# A minibinder at the surface of an ABM domain protein

The starting design is a helical minibinder of 94 residues, set against an ABM domain-containing protein from Actinomycetes.

Starting design: MSERERLERIIELLERYAENPDDPESRRIAEEVVEALRARRRGERVKGPLFEVAPSRNPAISYYYLRAIAAFRRGDREKLRVIIEGLRRVAERL

Target: MSTTIEYVRFACADPEQLTAHRSRLVTLLRERYGSDFLGAHLARYEDGSLIDLILWASPEAAARAAKEMPGDPAAGEFFRLIGEVHEMRHAEVLHSTQQ

Modelled complex:
Amino acid sequence: MSTTIEYVRFACADPEQLTAHRSRLVTLLRERYGSDFLGAHLARYEDGSLIDLILWASPEAAARAAKEMPGDPAAGEFFRLIGEVHEMRHAEVLHSTQQ
Amino acid sequence: MSERERLERIIELLERYAENPDDPESRRIAEEVVEALRARRRGERVKGPLFEVAPSRNPAISYYYLRAIAAFRRGDREKLRVIIEGLRRVAERL
């Protein structure tokens, strides 16, 4: 199975607090999913909407995380800050460059 | 109705649509559920004959509801199934 991007685009009224809780979420992802979690980027569009790009080792790992993480009490503060979800998708990585 | 019972009823109705997308009645009911979830975002309680949606302090429920709205509007049944599974796991712990 191939590397999978989890893509979520959403509204957030308090991006500073969201970012502050983001480190805790990343720590939880590493602890819970180990080598299945490859990394993540939280970014902002010009219109203020946010995207979260999370790389997973497989589509199965991405699907498991999508089912489990919003229900984890330790992640509650992060998820409470997410407003309207505009888009959420998974995509197969067809090519990447090594750094 | 308890929060768990309300959630389980919503899961049942969304799952019926996800498994029977060509059934007009299942789709119509799912549309009513999704519109109620949107009204809930504004702090409203929606009570009807088939289900009830109320504000919740549980951030997992709130986030899954937001994802369900988005998935339904895109016609993405596979995402809706994942969301239903997440909601079911939350319901088991209420």

Binder helices 3 and 4 form most of the interface. On helix 3, P59, Y63 and Y64 meet mainly helical parts of the target, while L66, R67, A70 and R74 follow a target loop and strand from G83 to R89. Helix 4 places K79 against that strand, and E85 and R89 beside target K67 and E68.

All structures and binding changes here are computational predictions, not experimental observations. Each mutant is made from the best design so far and compared with it. Residues belong to the binder unless marked as the target's.

## Along helices 3 and 4

What does R89K, on helix 4, do to predicted binding?

Result: Predicted binding is reduced. Binder R89 forms a salt bridge with target E68. Lysine keeps the charge but is shorter and may reach the glutamate less well, though the mutant cannot be placed reliably enough to tell.

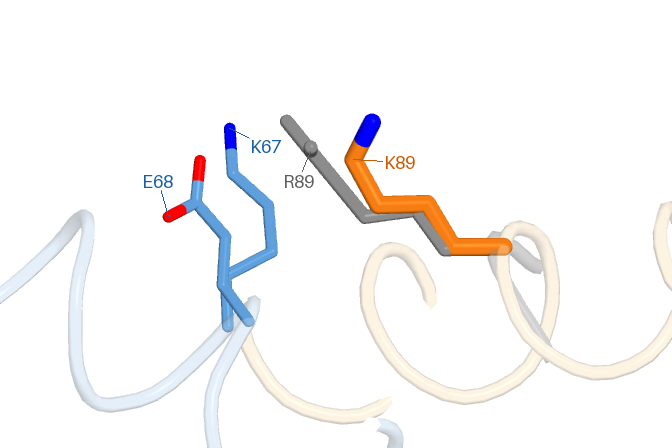
R89K beside target K67 and E68, with the old side chain gray, the new one orange and target residues blue. These views use one predicted model apiece and draw its polar contacts as dashes; the discussion ignores those that don't recur across predictions.

How does the design respond to P59Y on helix 3?

Result: The mutation is predicted to be deleterious. P59 rests against target G76 and R80, where a bulky tyrosine may not fit. That remains an inference, since the mutant's position on the target is uncertain.

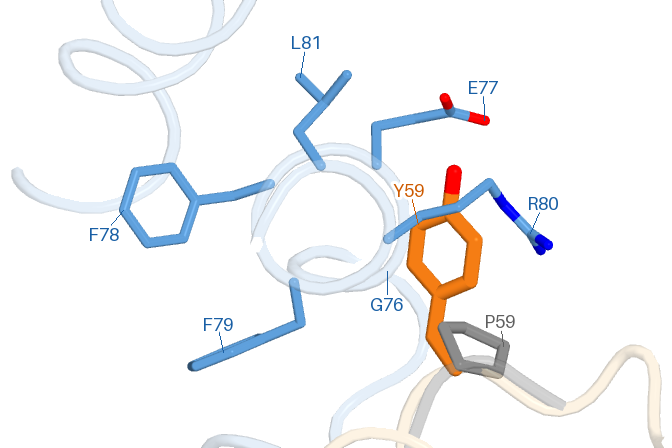
P59Y laid onto the earlier design's pose, with target residues G76 through L81.

What follows when A71G removes a methyl group from helix 3?

Result: Predicted affinity decreases. A71 only grazes target M88, and the mutant has no dependable bound structure, so contacts explain little. Glycine's flexibility may destabilize the helix.

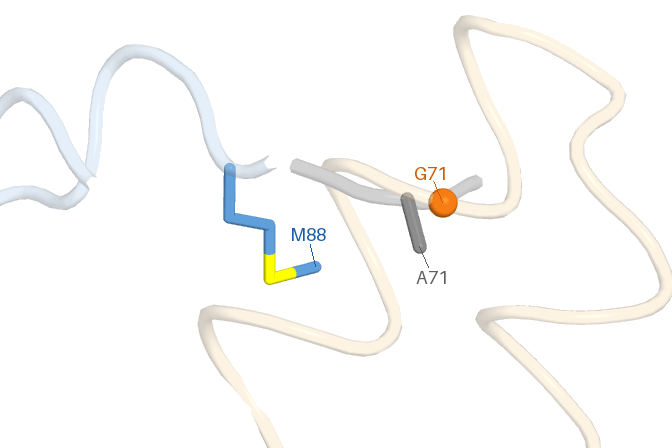
A71G overlaid on the earlier design's pose, near target M88.

What is the effect of K79R on helix 4?

Result: Predicted binding is reduced. K79 lies along target M88, R89 and H90 and hydrogen-bonds to that histidine. Arginine's broader tip may suit this arrangement poorly, but the modelled complex is too uncertain to show its contacts.

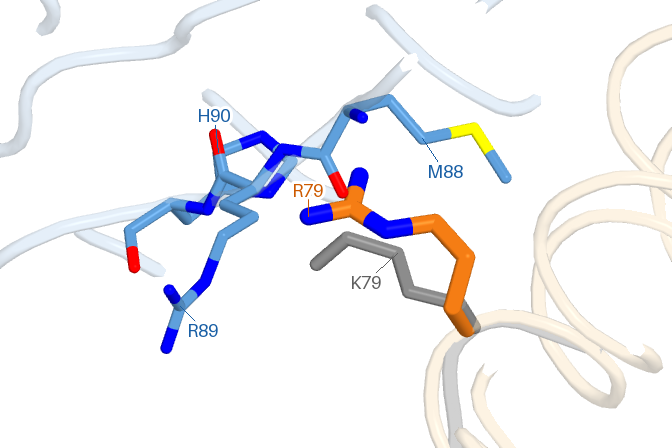
K79R laid onto the earlier design's pose, with target M88, R89 and H90.

How does L66N, facing the target loop, fare?

Result: Predicted affinity increases greatly. Leucine sits against target G83 and V85. Asparagine keeps the valine contact and hydrogen-bonds to the backbone of target G83. Satisfying that backbone group plausibly outweighs the loss of A70's contact with target V85 and K79's hydrogen bond to target H90. This mutant replaces the start as the best design so far.

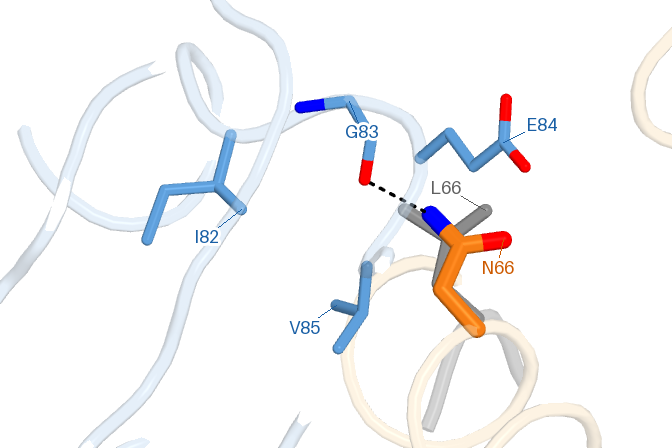
L66N beside target I82, G83, E84 and V85.

## Helix 4 and the loop before helix 3

What happens when E85M removes a charge from helix 4?

Result: The mutation is predicted to be strongly deleterious. In the best design so far, E85 both touches target K67 and forms a salt bridge with it. Methionine keeps only the packing, which suggests that the charge pairing matters.

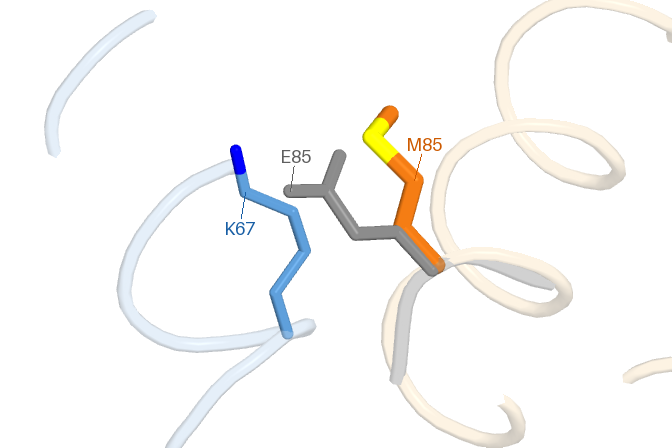
E85M next to target K67.

What does the charge reversal R57E do in the binder's loop?

Result: Predicted binding is greatly improved, and the mutation is carried forward with L66N. R57 hardly reaches target R80, whereas E57 hydrogen-bonds to it through the binder's backbone. A70 also regains its contact with target V85. No salt bridge appears, but replacing a positive charge with a negative one may let the loop approach the target's arginine.

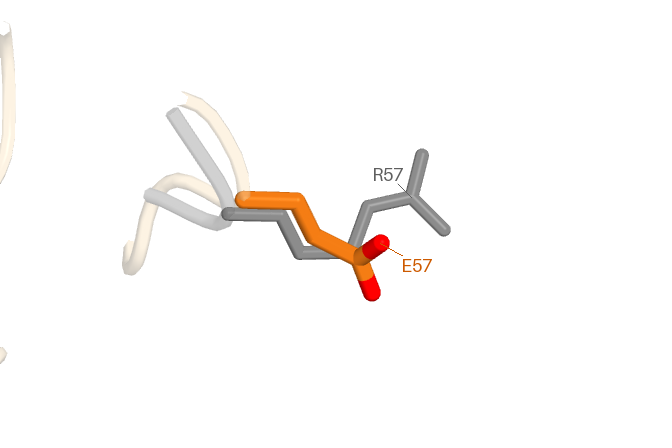
R57E, with no target residue close enough to be drawn.

How does R93K on helix 4 compare?

Result: It is predicted to be about neutral and is not kept. R93 hydrogen-bonds to the backbone of target G71, while lysine only brushes that residue. This particular bond seems to contribute little.

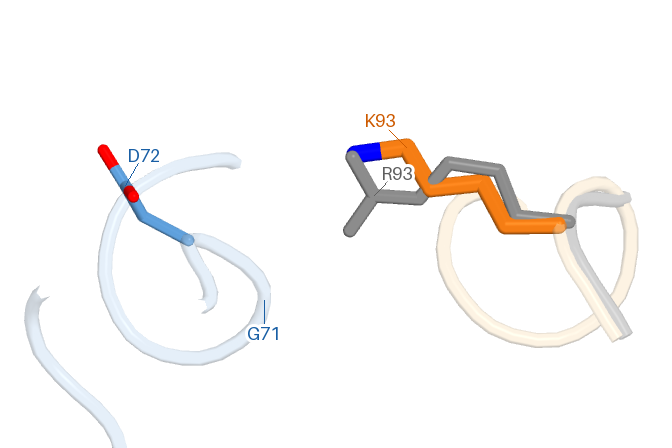
R93K near target G71 and D72.

## The face of helix 3

What is predicted for N66G?

Result: Predicted affinity decreases sharply. Glycine loses the hydrogen bond to target G83 and scarcely meets target V85. Contacts shift elsewhere, including a new salt bridge from R41 to target E84, without making up the difference. The missing bond and a more flexible helix are both plausible causes.

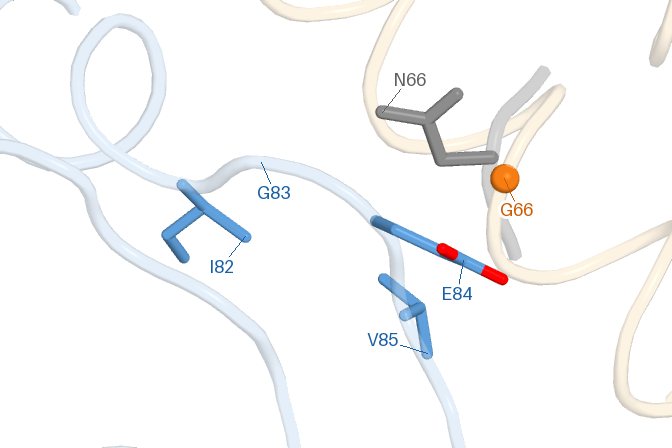
N66G beside target residues I82 through V85.

Binder R74 lies near target R89, so what does R74E do?

Result: Predicted binding is greatly reduced. Despite their like charges, the arginines pack together. Glutamate forms no salt bridge with target R89 and only skims target H86, E87 and M88, while V82 loses contact with target K67. Arginine's reach and packing appear to be worth more than relief from repulsion.

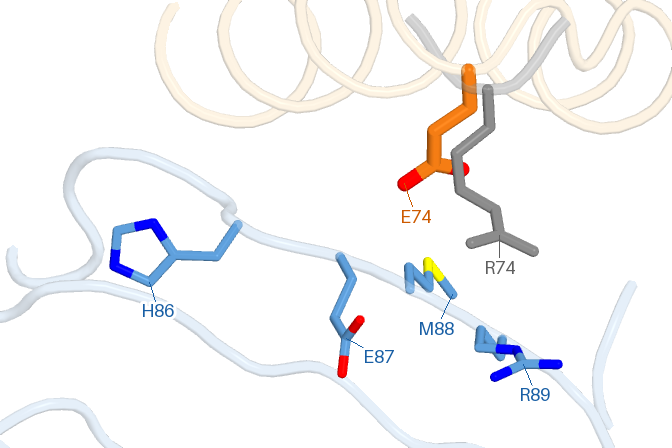
R74E with target H86, E87, M88 and R89.

What comes of Y64Q, opposite a target helix?

Result: This mutation is predicted to be highly deleterious. Y64 lies against target P70 and hydrogen-bonds to the backbone of target A66 and K67. Glutamine retains only the proline contact, and binder R89 loses its salt bridge with target E68. R67 picks up a bond to the backbone of target A66, apparently an inadequate replacement.

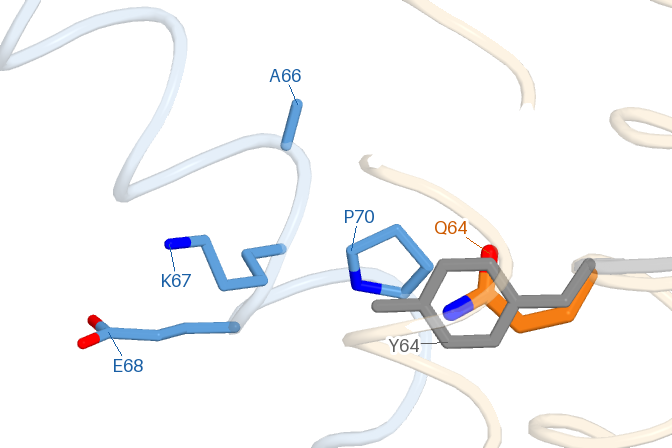
Y64Q with target A66, K67, E68 and P70.

How does an aromatic ring, introduced by N66Y, affect the design?

Result: Predicted affinity decreases. Tyrosine spreads over target G83, E84 and V85, and R41 gains a salt bridge with target E84, but the backbone hydrogen bond is gone. Together with leucine and glycine, this suggests that position 66 benefits more from that bond than from bulk.

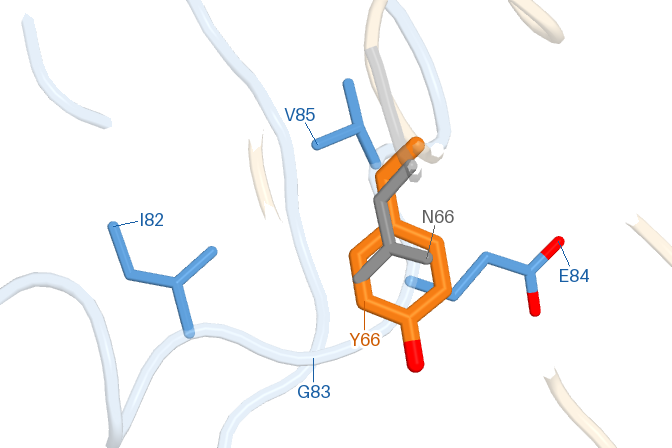
N66Y beside target I82, G83, E84 and V85.

What about a flexible nonpolar side chain, as in Y64M?

Result: Predicted binding is much reduced. Like glutamine, methionine touches target P70 without bonding to the target backbone, and the bridge from binder R89 to target E68 again disappears. Tyrosine probably suits this site because its rigid ring both packs and positions a hydroxyl.

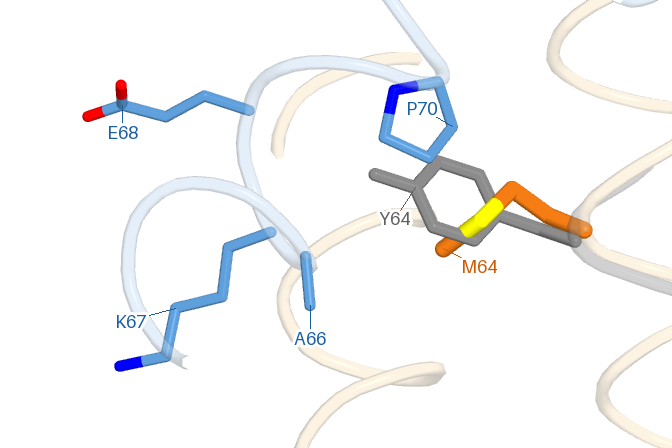
Y64M with target A66, K67, E68 and P70.

What does P59G do?

Result: A large decrease in affinity is predicted. Proline's packing against target G76 and R80 dwindles to glancing contact. N66 gains a bond to the backbone of target I82, but E57 and Y64 lose their hydrogen bonds to the target. Proline's rigidity may therefore help position its neighbours.

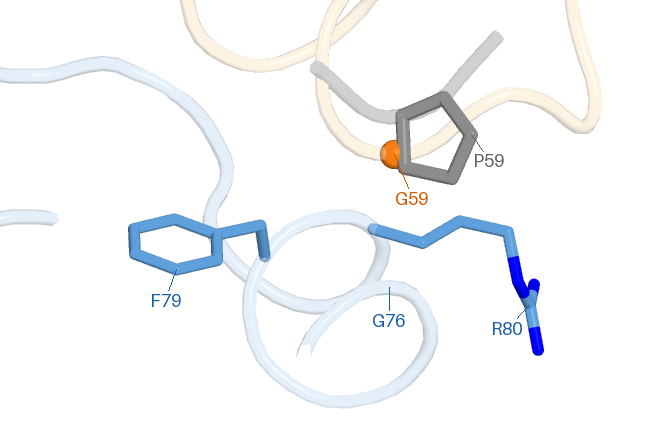
P59G near target G76, F79 and R80.

How does R73E, beside the target strand, turn out?

Result: It is predicted to be strongly deleterious. R73 hydrogen-bonds to the backbone of target H86. Glutamate cannot donate such a bond and may be repelled by target E84, although no trustworthy placement of the mutant is available to check either idea.

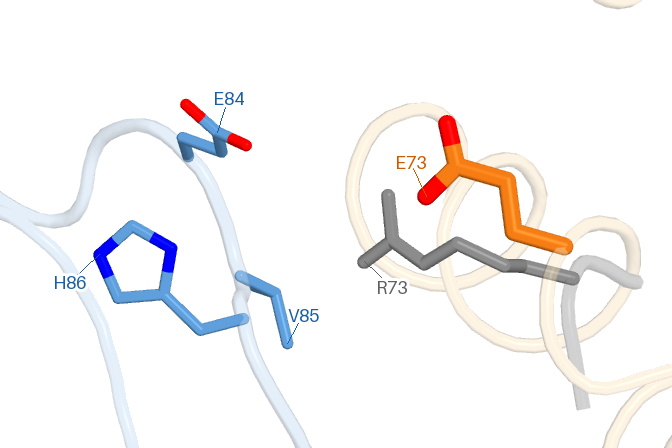
R73E with target E84, V85 and H86.

What happens when R67L exchanges a charged side chain for a nonpolar one?

Result: Predicted binding is improved, and the mutation is kept. In the preceding design, R67 forms a salt bridge with target E6 and touches target M88. Leucine gives up the bridge and nestles against target V85 and M88, a nonpolar patch that probably suits it better. Other gains may contribute: R41 pairs with target E84, P59 meets target F79, and K79 recovers its bond to target H90. Meanwhile, A70 leaves target V85 and V82 leaves target A66.

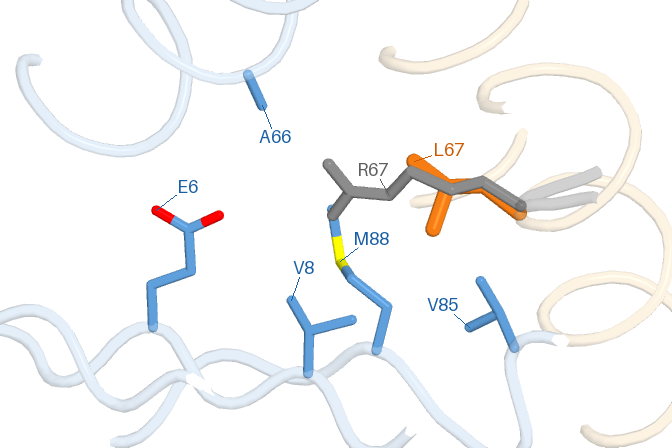
R67L among target E6, V8, A66, V85 and M88.

What is the effect of P59D, which puts a negative charge near target R80?

Result: Predicted affinity decreases steeply, so proline stays. Aspartate touches target R80 without forming a salt bridge and loses the packing against target G76 and F79. E57's bond to target R80 and Y63's contact with target V85 also vanish. As with tyrosine and glycine, the likely cost is the loss of proline's compact, rigid shape.

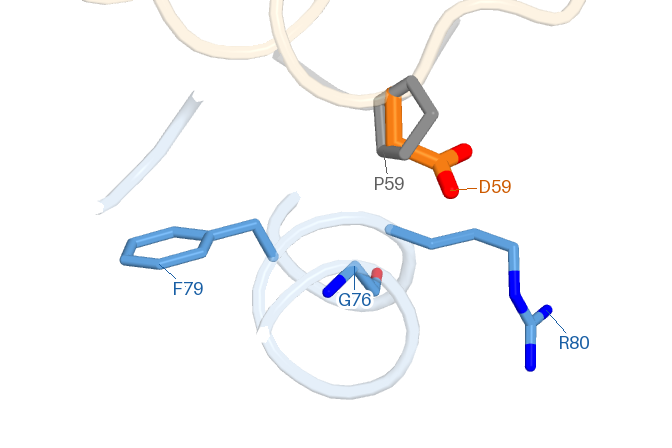
P59D near target G76, F79 and R80.

## The whole interface

The best design overall carries R57E, L66N and R67L. Its predicted binding is greatly improved over the start, and its interface is modelled with confidence.

Final design: MSERERLERIIELLERYAENPDDPESRRIAEEVVEALRARRRGERVKGPLFEVAPSENPAISYYYNLAIAAFRRGDREKLRVIIEGLRRVAERL

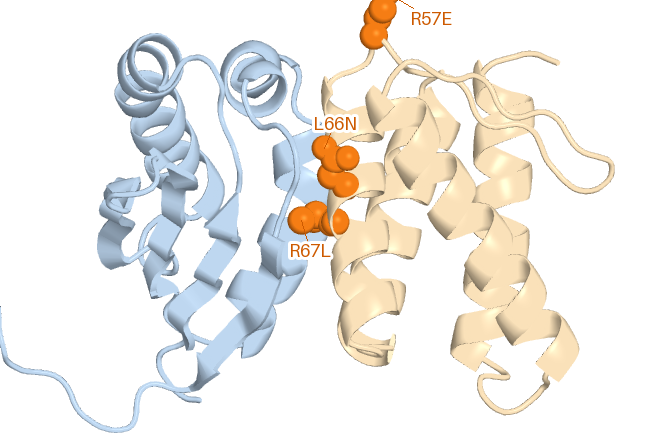
The final complex, with the target pale blue, the binder pale orange and the side chains that differ from the start as orange spheres.

The predictions favor a helix 3 that combines close packing with hydrogen bonds to the target backbone: tyrosine at 64 for target A66, K67 and P70, asparagine at 66 for target G83, and arginine at 73 near target H86. They prefer proline at 59 against target G76, F79 and R80, and leucine at 67 on target V85 and M88. Y63 also packs against nonpolar target residues, though no mutant tests it.

Around this core, they favor glutamate at 57 and 85, near target R80 and K67 respectively, and arginine at 89 opposite target E68. Along the target strand, they prefer arginine at 74 and lysine at 79. Position 93 accepts either arginine or lysine.

The predictions argue against glycine at the tested helix 3 positions, against trading the backbone bonds at 64 or 66 for packing alone, and against swapping lysine and arginine at 79 or 89. They also discourage choosing a residue by charge alone: an acid near a target arginine is favored at 57, but disfavored at 59 and 74, where it replaces a side chain that already packs against the target.